Redesigning a nanobody against a TetR/AcrR family regulator

The target was a TetR/AcrR family transcriptional regulator from Sneathiella.

Target sequence: MARPREFNIDDALEGAMQIFWKNGYGATNLPDLLKSMNITRGSFYKAFGDKKSVYIEALKRYDQIHIKSAVTLLEDEKAGTNIERLSTLFSNSINDDMPREERRGCLMCNAMVELGPTDAVVARLTSKMYASIQRAIVSALIENREACELTRKNLNEKSVILTNLYFGSHAISKSGQPAPNWSTLIQAIIGENST

Starting nanobody, numbered sequentially along the chain: QVQLVESGGGLVQAGGSLRLSCAASGRTYSLISMGWFRQAPGKEREFVAAIYLVPGITYYADSVKGRFTISRDNAKNTVYLQMNSLKPEDTAVYYCAASSSLSWPRRESDLNYWGQGTQVTVSS

A model of the two together, with the target as the first chain:
């Protein structure tokens, strides 16, 4: 009978992140948001203020968990070769076993498309996440320069290509397209224009 | 290609403690989350606890909060479930599960890899 009266903020924000990831910002009404967060309307107002504020917190949570996890994978040389780590990262964008209607893509990419053009805070947060991934990709590319024969000039260009491919592949996954051979594609990009 | 192997199950009296282990092998660097589910005879499998491996944020079913603790040992690619103040209703087969994709660790359908299960029996 003596249950804690306070809600757990991590549980609530996880629920918010998940429903915004599934439905998007505009299509998530307040009743469904409160149900997914498992909190009362009163607690919602007191802790978060409004729907946009919670959406911003959900994006920050996505950065903390999913963007950070991707960065950690790319920077952990003990986790495999740079090609293996890059291939694993890209494979996480497409799950062939998941039905098309259950594929949610990347919350960062979804937010950028829906709100980036019209919301400066969302634009800044999604830009930050993009930069985090690009820096981690550069780190991975540098450690295997000998195999790729990269120049300083081509390093930035290849990092942009791989970063855009990574985020773009999340969007394409929602169409139901099968995963390509990521190792082959990544090797082609890294080796292209070498010398 | 991750394999999960649970251990540490057994028979224990009500009020006792037990620690489950789940060792991951294979492409473990691809994992984003790990967790525990359980299934009592004649019941649906239910969520128990989960952890995001980065940054280590944990989640628990309401029925086990305050009694169970999930933790990880990254060096051994192992997660643990410390179960204290056990009750007869905790009797179940406990399954380790993991995901390498963007997923909700509480949702059974979002998990890619499953262990064989380990029996936990709590006598009254």
């Amino acid at each position: 009978m003596a249950r804690p009266r306070e809600f757990n903020i991590d549980d609530a924000l996880e629920g918010a992140m998940q429903i915004f990831w599934k439905n998007g910002y505009g299509a998530t009404n307040l009743p469904d948001l409160l149900k997914s967060m498992n909190i009362t309307r009163g607690s919602f107002y007191k802790a978060f203020g409004d729907k946009k504020s919670v959406y911003i917190e959900a994006l920050k949570r996505y950065d903390q968990i999913h963007i950070k996890s991707a960065v950690t994978l790319l920077e952990d040389e003990k986790a495999g070769t740079n090609i293996e780590r890059l291939s694993t990262l890209f494979s996480n964008s497409i799950n062939d076993d998941m039905p098309r209607e259950e594929r949610r893509g990347c919350l960062m990419c979804n937010a950028m498309v829906e709100l980036g053009p019209t919301d400066a805070v969302v634009a800044r947060l999604t830009s930050k996440m993009y930069a985090s991934i690009q820096r981690a990709i550069v780190s991975a590319l540098i450690e295997n320069r000998e195999a790729c024969e990269l120049t300083r000039k081509n390093l930035n260009e290849k990092s942009v290509i791989l970063t855009n491919l990574y985020f773009g592949s999340h969007a394409i996954s929602k169409s139901g397209q099968p995963a390509p051979n990521w190792s082959t594609l990544i090797q082609a990009i890294i080796g292209e224009n070498s010398t | 290609q991750v394999q999960l192997v649970e251990s540490g199950g057994g028979l224990v009296q009500a009020g006792g403690s037990l620690r489950l282990s789940c060792a991951a092998s294979g492409r473990t660097y691809s994992l984003i989350s790990m967790g525990w589910f359980r299934q009592a005879p004649g019941k649906e499998r239910e969520f128990v606890a989960a952890i995001y491996l980065v940054p280590g944020i944990t989640y628990y079913a309401d029925s086990v909060k305050g009694r169970f603790t999930i933790s990880r040992d990254n060096a051994k690619n192992t997660v643990y479930l410390q179960m204290n103040s056990l009750k007869p209703e905790d009797t179940a087969v406990y399954y380790c599960a993991a995901s390498s994709s963007l997923s909700w660790p509480r949702r059974e359908s979002d998990l890619n890899y499953w262990g064989q299960g380990t029996q936990v029996t709590v006598s009254s």

All structures and binding outcomes here were computed, and none was measured experimentally.

The first step replaced S with L at position 30 in CDR1 and N with S at position 112 in CDR3. S30 had grazed the target's T88 and N92, and N112 its N95. With both in place, the binder appeared to fall far short of the starting design in predicted binding. No reliable pose emerged, which such faint original contacts did not explain. The starting design remained the current lead.

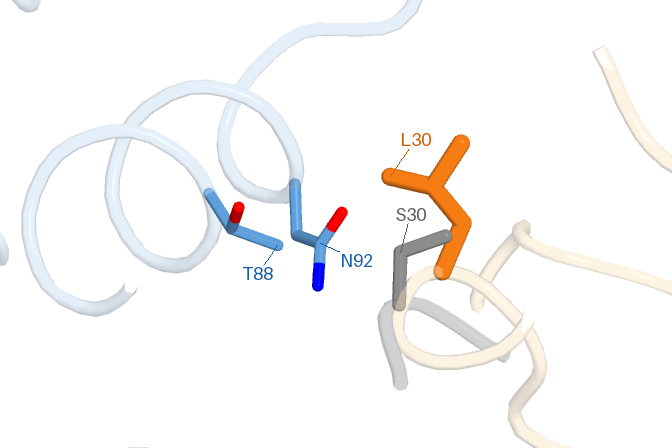
S to L at position 30 beside target T88 and N92, with the old side chain gray, the new one orange and target residues blue. These views use one predicted model apiece and draw its polar contacts as dashes; the discussion ignores those that don't recur across predictions.

The next step combined Y to F at position 29, Y to R at 52, P to A at 55 and S to G at 103. Y29 had rested on target L73, A79 and T88. In CDR2, Y52 had hydrogen-bonded to target E14 and, like P55, leaned on I65, while S103 made only glancing contacts. The variant performed far worse than the current lead in the prediction and had no dependable pose. Arginine could in principle pair with E14, but may have been a poor substitute for a ring against I65.

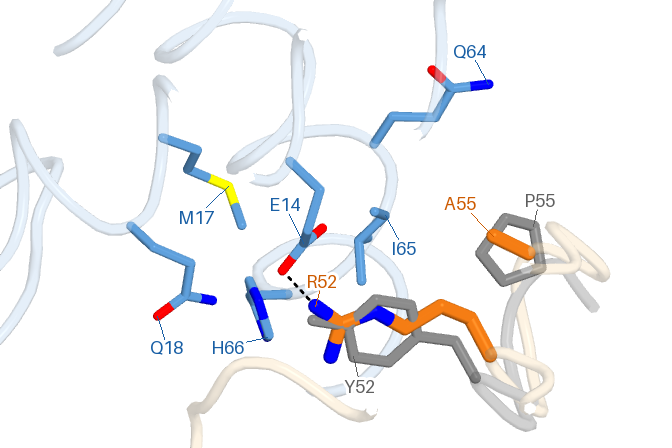
Y to R at position 52 and P to A at 55, with target E14, Q64 and I65.

Then came V to T at position 54, Y to G at 59, S to A at 100 and W to F at 104. On the target, V54 had touched K68 and S69, Y59 had hydrogen-bonded to E14 and R61, the S100 backbone had bonded to N92, and W104 had lain against Q18. Given these replacements, the model expected greatly diminished binding and could not place the binder with confidence. Losing the Y59 ring and its hydrogen bonds was a plausible cause, though not an isolated one.

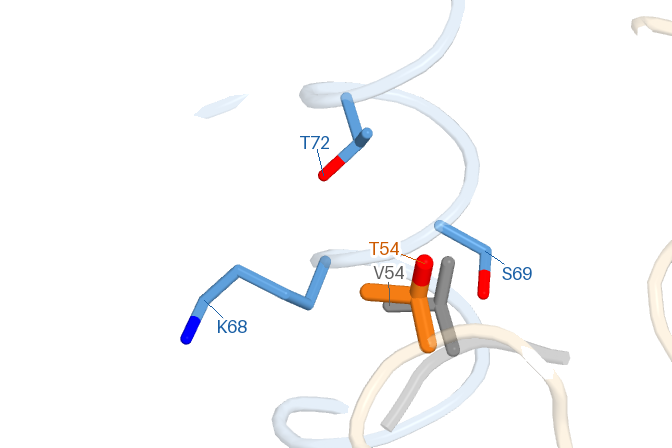
V to T at position 54, with target K68, S69 and T72.

The fourth step made two replacements in CDR3, S to H at position 103 and W to K at 104. S103 had brushed target Q18, H66 and R104, and W104 had packed against Q18. Modelled with the target, the variant was seemingly a much weaker binder. Its pose was uncertain, leaving the cause open.

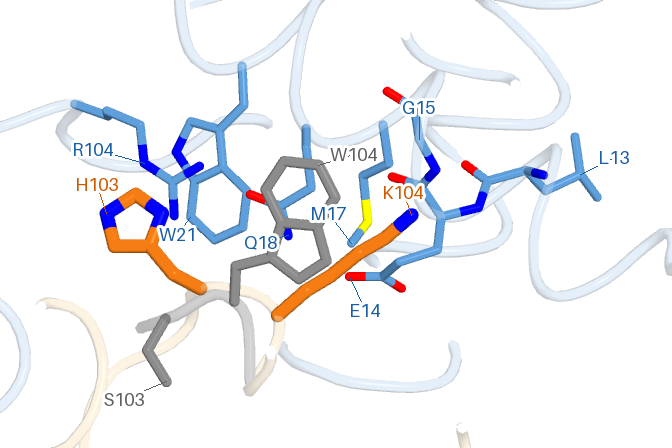
S to H at position 103 and W to K at 104, laid onto the earlier pose near target Q18, W21 and R104.

The fifth step was S to R at position 101, where the serine had only skimmed target N92 and N95. This replacement seemed to help predicted binding. R101 packed against N95, probably because its longer side chain reached a surface that serine could not, and the neighboring acidic residues may have suited its charge. The variant became the current lead.

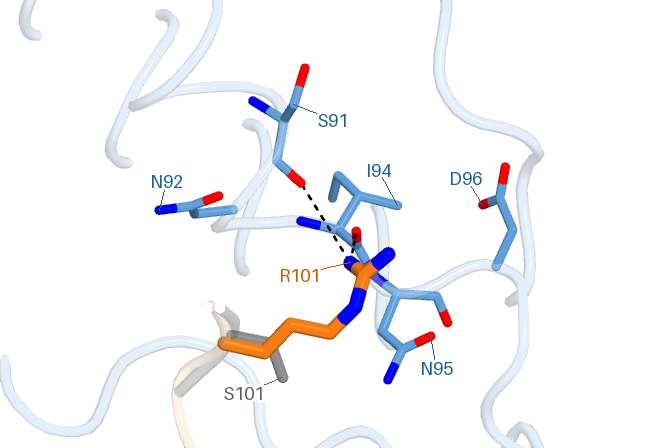
S to R at position 101, with target N92, N95 and D96.

The sixth step took Y to F at position 29, Y to R at 52, S to G at 103 and W to A at 104. Y29 had covered the target's L73 patch, Y52 had engaged its E14 and I65, S103 had hardly made contact, and W104 had lain on its E14 and Q18. Binding was assessed computationally as far weaker than the current lead's, with no trustworthy pose. Three replacements were shared with the second step, so suspicion fell on that group without singling one out.

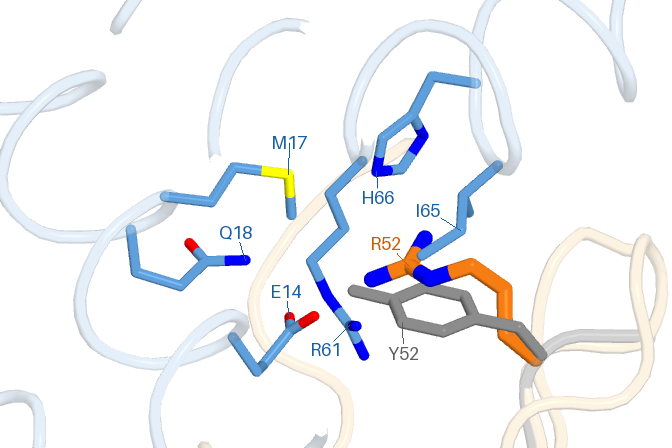
Y to R at position 52, laid onto the earlier pose near target E14, R61 and I65.

Next, S to L at position 103 was tried alone. The serine had been in slight contact with target Q18 and R104. With leucine in place, the binder appeared to underperform the current lead by a wide predicted margin, and no convincing pose was found. The contacts gave no explanation, though the loop as it then stood may have accommodated leucine poorly.

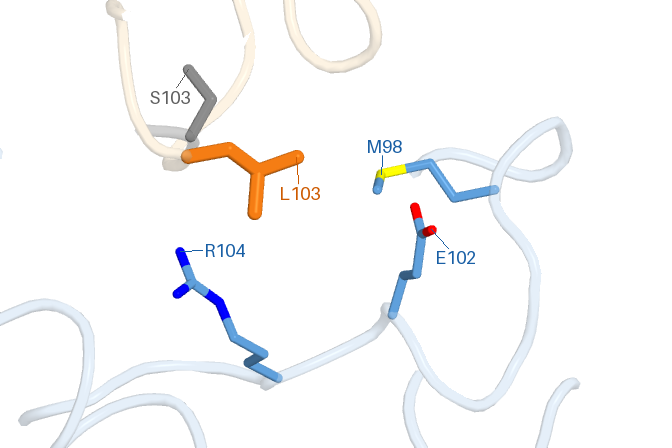
S to L at position 103, with target M98, E102 and R104.

The eighth step paired P to A at position 55 with L to G at 102. P55 had sat against target Q64 and I65, and L102 against W21 and H66. In the prediction, this variant performed better than the current lead. A55 still touched I65, and the G102 backbone hydrogen-bonded to target R104. The binder's Y59 also gained contact with D10, and its W104 with G15. Glycine's flexibility may have let CDR3 settle more closely, although neither replacement was tested alone. Both were carried forward.

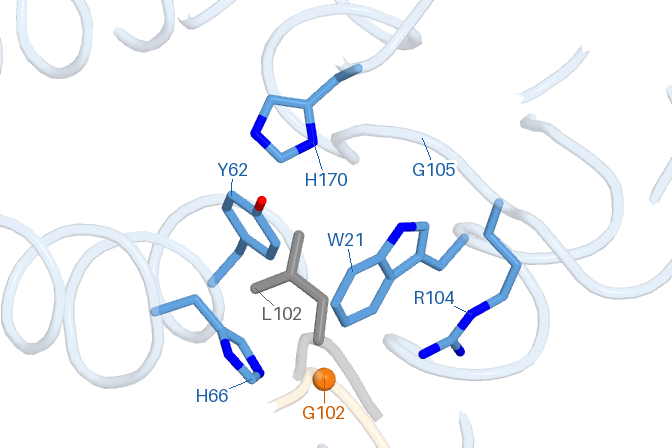
L to G at position 102, with target W21, H66 and R104.

The ninth step was P to N at position 105, where proline had just reached target E14. Given this replacement, the model expected diminished binding. N105 packed on target Q18 and S103 on W21, but the binder's W104 lost G15 and Q18, and the G102 backbone bond disappeared. The loop had apparently rearranged at a net cost, so the proline stayed.

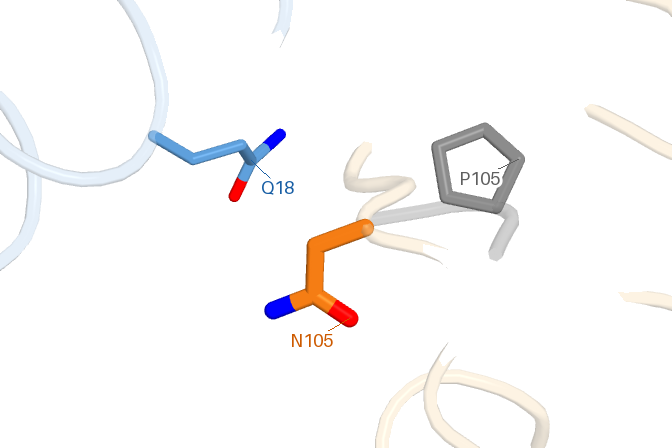
P to N at position 105 beside target Q18, with the old binder laid onto the new pose.

The tenth step tried W to G at position 104, removing a ring that had covered target E14, G15 and Q18. The modelled variant was seemingly no different as a binder. G104 scarcely touched E14 and Q18, but the binder's R106 now packed on E14, perhaps compensating. The tryptophan looked dispensable in this loop, though the current lead was unchanged.

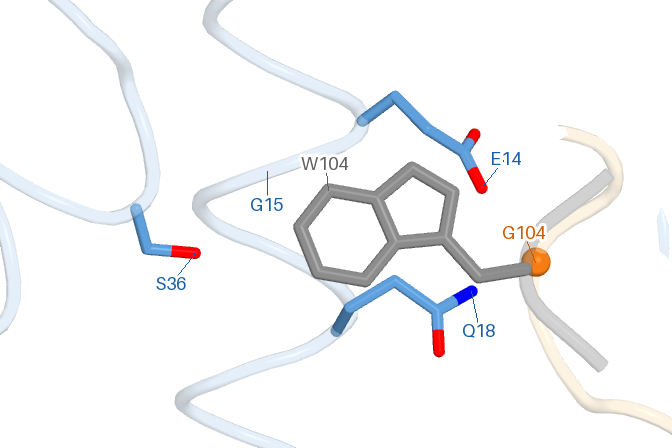
W to G at position 104, with target E14, G15 and Q18.

The following step joined R to K at position 27 with Y to S at 52. R27 by then only grazed target T88, whereas Y52 hydrogen-bonded to E14 and packed on E14 and I65. The pair seemed to hurt predicted binding severely, leaving no reliable pose. Y52 was the likelier cause, since serine keeps a hydroxyl but lacks the ring's reach and surface.

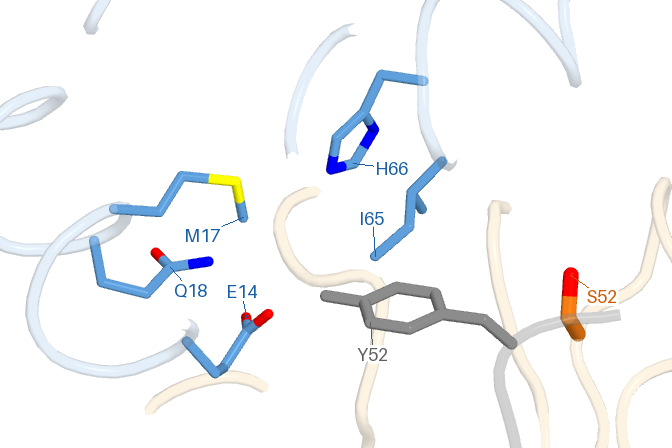
Y to S at position 52, with target E14, I65 and H66.

The twelfth step made A to P at position 55, R to G at 101, W to G at 104 and R to F at 106. On the target, A55 had touched I65 and W104 the patch around G15. R101 had packed on N95 and M98 and formed a salt bridge with D97, while R106 formed another with D11. Computed binding was far weaker than the current lead's. P55 kept I65 and F106 lay on E14, but G101 had no steady partner, G104 made little contact, and the binder's I57 lost D10. Since glycine at 104 had been neutral alone, losing both salt bridges was a likely reason.

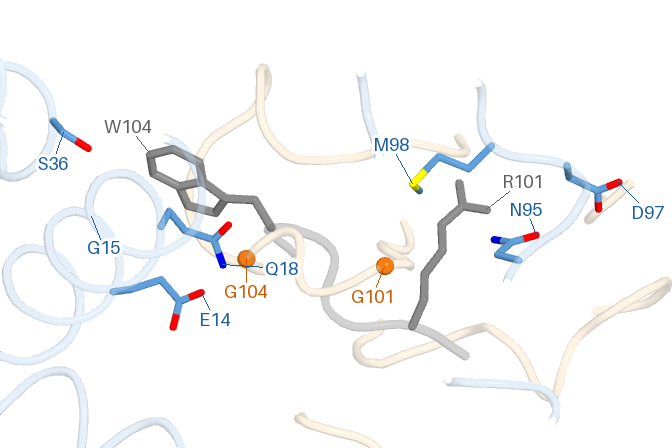
R to G at position 101 and W to G at 104, with target E14, Q18, D97 and M98.

Next came Y to I at position 29 and Y to R at 59. Y29 had packed on target L73, A79 and T88. Y59 had covered D10, D11 and E14 and hydrogen-bonded to E14 and R61. With these in place, the binder appeared to underperform the current lead in the model. I29 kept the same partners, while R59 made a salt bridge with D11 but lost the tyrosine's hydrogen bonds. The binder's framework K65 lost its own bridge to D11, and CDR3 contacts shifted. One charge pair probably could not replace the broader fit of Y59.

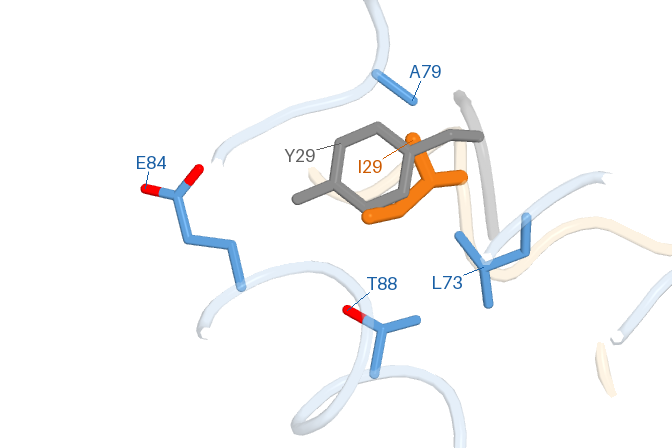
Y to I at position 29, with target L73, A79 and T88.

The fourteenth step rewrote CDR3 with S to F at position 103, W to G at 104, P to V at 105 and E to P at 108. S103 had brushed target Q18 and R104, W104 had covered E14, G15 and Q18, P105 had grazed E14, and E108 had no steady partner. The variant performed better than the current lead in the prediction, and all four were kept. F103 packed on target W21, M98 and R104, while the other three made little or no contact. The binder's K65 bridge to D11 and the G102 bond to R104 were lost. An aromatic ring suits such neighbors and may have driven the gain. Because leucine had fared badly here earlier, the benefit may have depended on the ring's shape or on the glycines now flanking it.

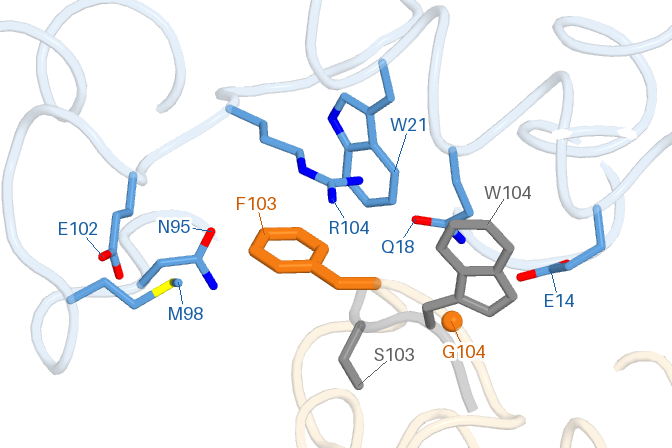
S to F at position 103 and W to G at 104, with target Q18, W21, M98 and R104.

The next step was G to R at position 104 with N to V at 112. G104 had lightly touched target E14 and Q18, and N112 its D97. Given this pair, the model expected sharply diminished binding. The new arginine packed on Q18 and bonded to it through the backbone, while V112 had no stable contact. The binder's I57 gained R61, but Y59 lost D10. These small shifts did not account for the drop, although the revised loop may have needed glycine's flexibility.

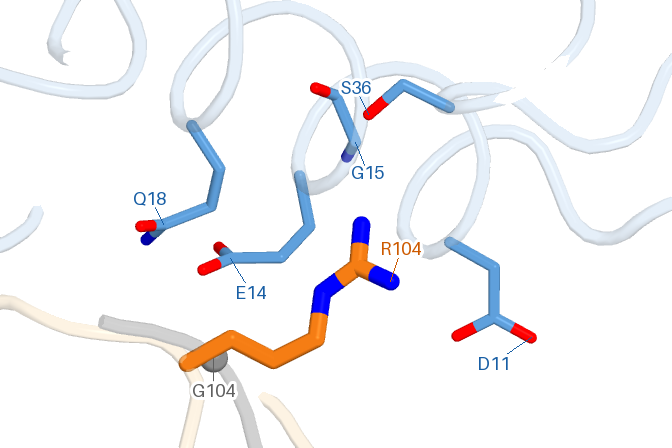
G to R at position 104, with target E14, G15 and Q18.

The sixteenth step was R to T at position 27, whose arginine had skimmed target T88 and S91. The modelled variant seemingly bound about as well as the current lead and was not adopted. T27 made no lasting contact, suggesting that this position had contributed little.

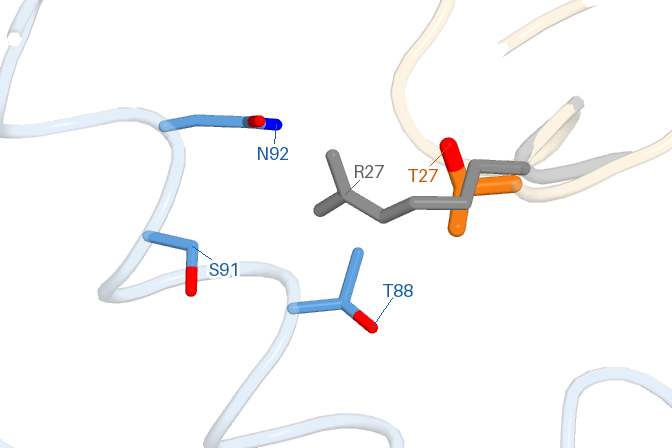
R to T at position 27, with target T88, S91 and N92.

Then Y to W at position 29 was combined with R to N at 106. Y29 had rested on target L73 and A79, and R106 had formed a salt bridge with D11. The pair seemed to hurt predicted binding. W29 added packing on R85 and T88 and a hydrogen bond to the A79 backbone, and the binder's I57, D62 and K65 gained contacts too. However, N106 had no steady partner, and Y59 lost D10 and its hydrogen bonds to E14 and R61. Those losses probably outweighed the gains.

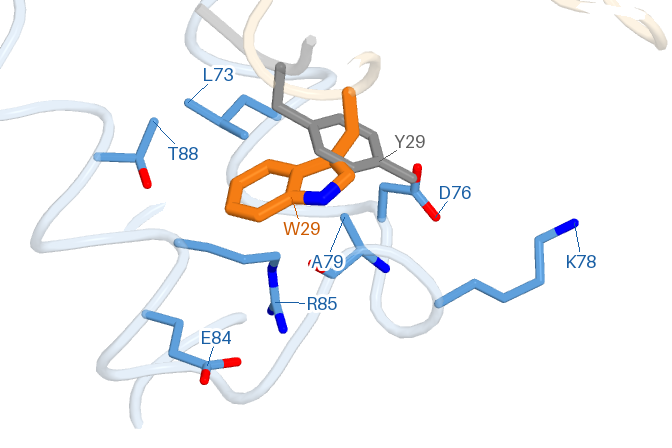
Y to W at position 29, with target L73, A79, R85 and T88.

The eighteenth step made Y to F at position 29, S to R at 30, I to K at 32 and R to L at 101. On the target, Y29 had packed on L73 and A79, S30 had grazed N92, I32 had rested on H66, and R101 had engaged D97 and M98. Binding was computed to be far weaker than the current lead's. F29 kept its patch and R30 reached T88, but K32 only brushed H66, and L101 kept M98 without the salt bridge. Losing that bridge and putting a charge in place of nonpolar packing were both plausible causes.

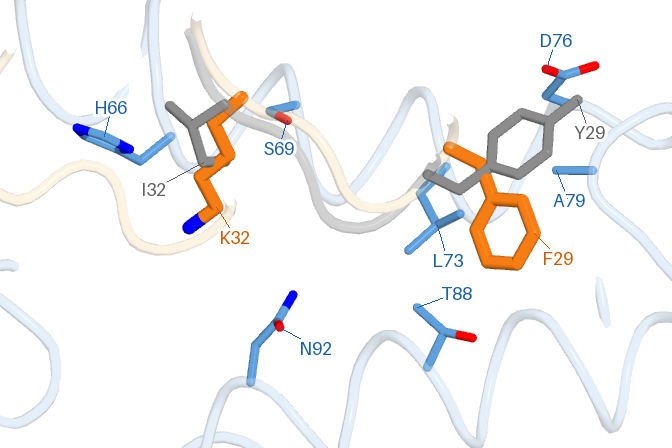
Y to F at position 29 and I to K at 32, with target H66, S69, L73 and A79.

The best design overall came from the fourteenth step, carrying A55, R101, G102, F103, G104, V105 and P108. It had a confidently modelled interface and was predicted to bind far better than the starting nanobody.

Final sequence: QVQLVESGGGLVQAGGSLRLSCAASGRTYSLISMGWFRQAPGKEREFVAAIYLVAGITYYADSVKGRFTISRDNAKNTVYLQMNSLKPEDTAVYYCAASSRGFGVRRPSDLNYWGQGTQVTVSS

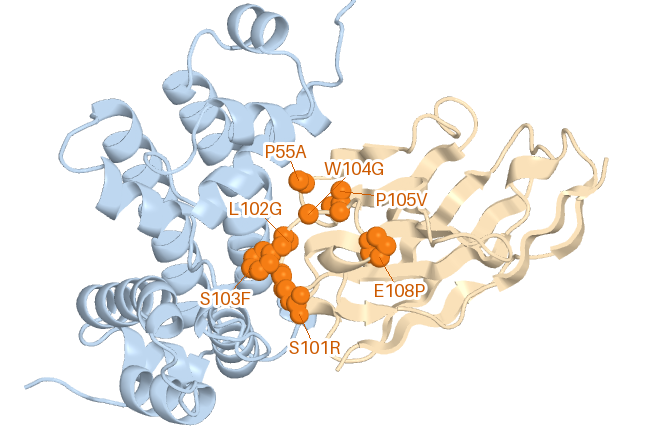
The final complex, with the target pale blue, the binder pale orange and side chains that differ from the start shown as orange spheres.

For this target, the predictions favored tyrosines at binder positions 52 and 59, whose rings packed while their hydroxyls could bond to target E14 and, for Y59, R61. Around them, nonpolar V54, A55 and I57 covered the target's surface near I65 and S69. In CDR1, Y29 supplied a hydrophobic face for target L73 and A79, and I32 another for H66, while position 27 seemed to matter little. In CDR3, the predictions favored arginines at 101 and 106 opposite target D97 and D11, and a glycine-flanked phenylalanine at 103 against target W21, M98 and R104, with the G102 backbone bonding to Q18.

They argued against replacing either CDR2 tyrosine, removing the CDR3 salt bridges, or enlarging position 103 without regard to its neighbors. Much of this evidence came from combined replacements, so it spoke more firmly for the arrangement as a whole than for any single residue.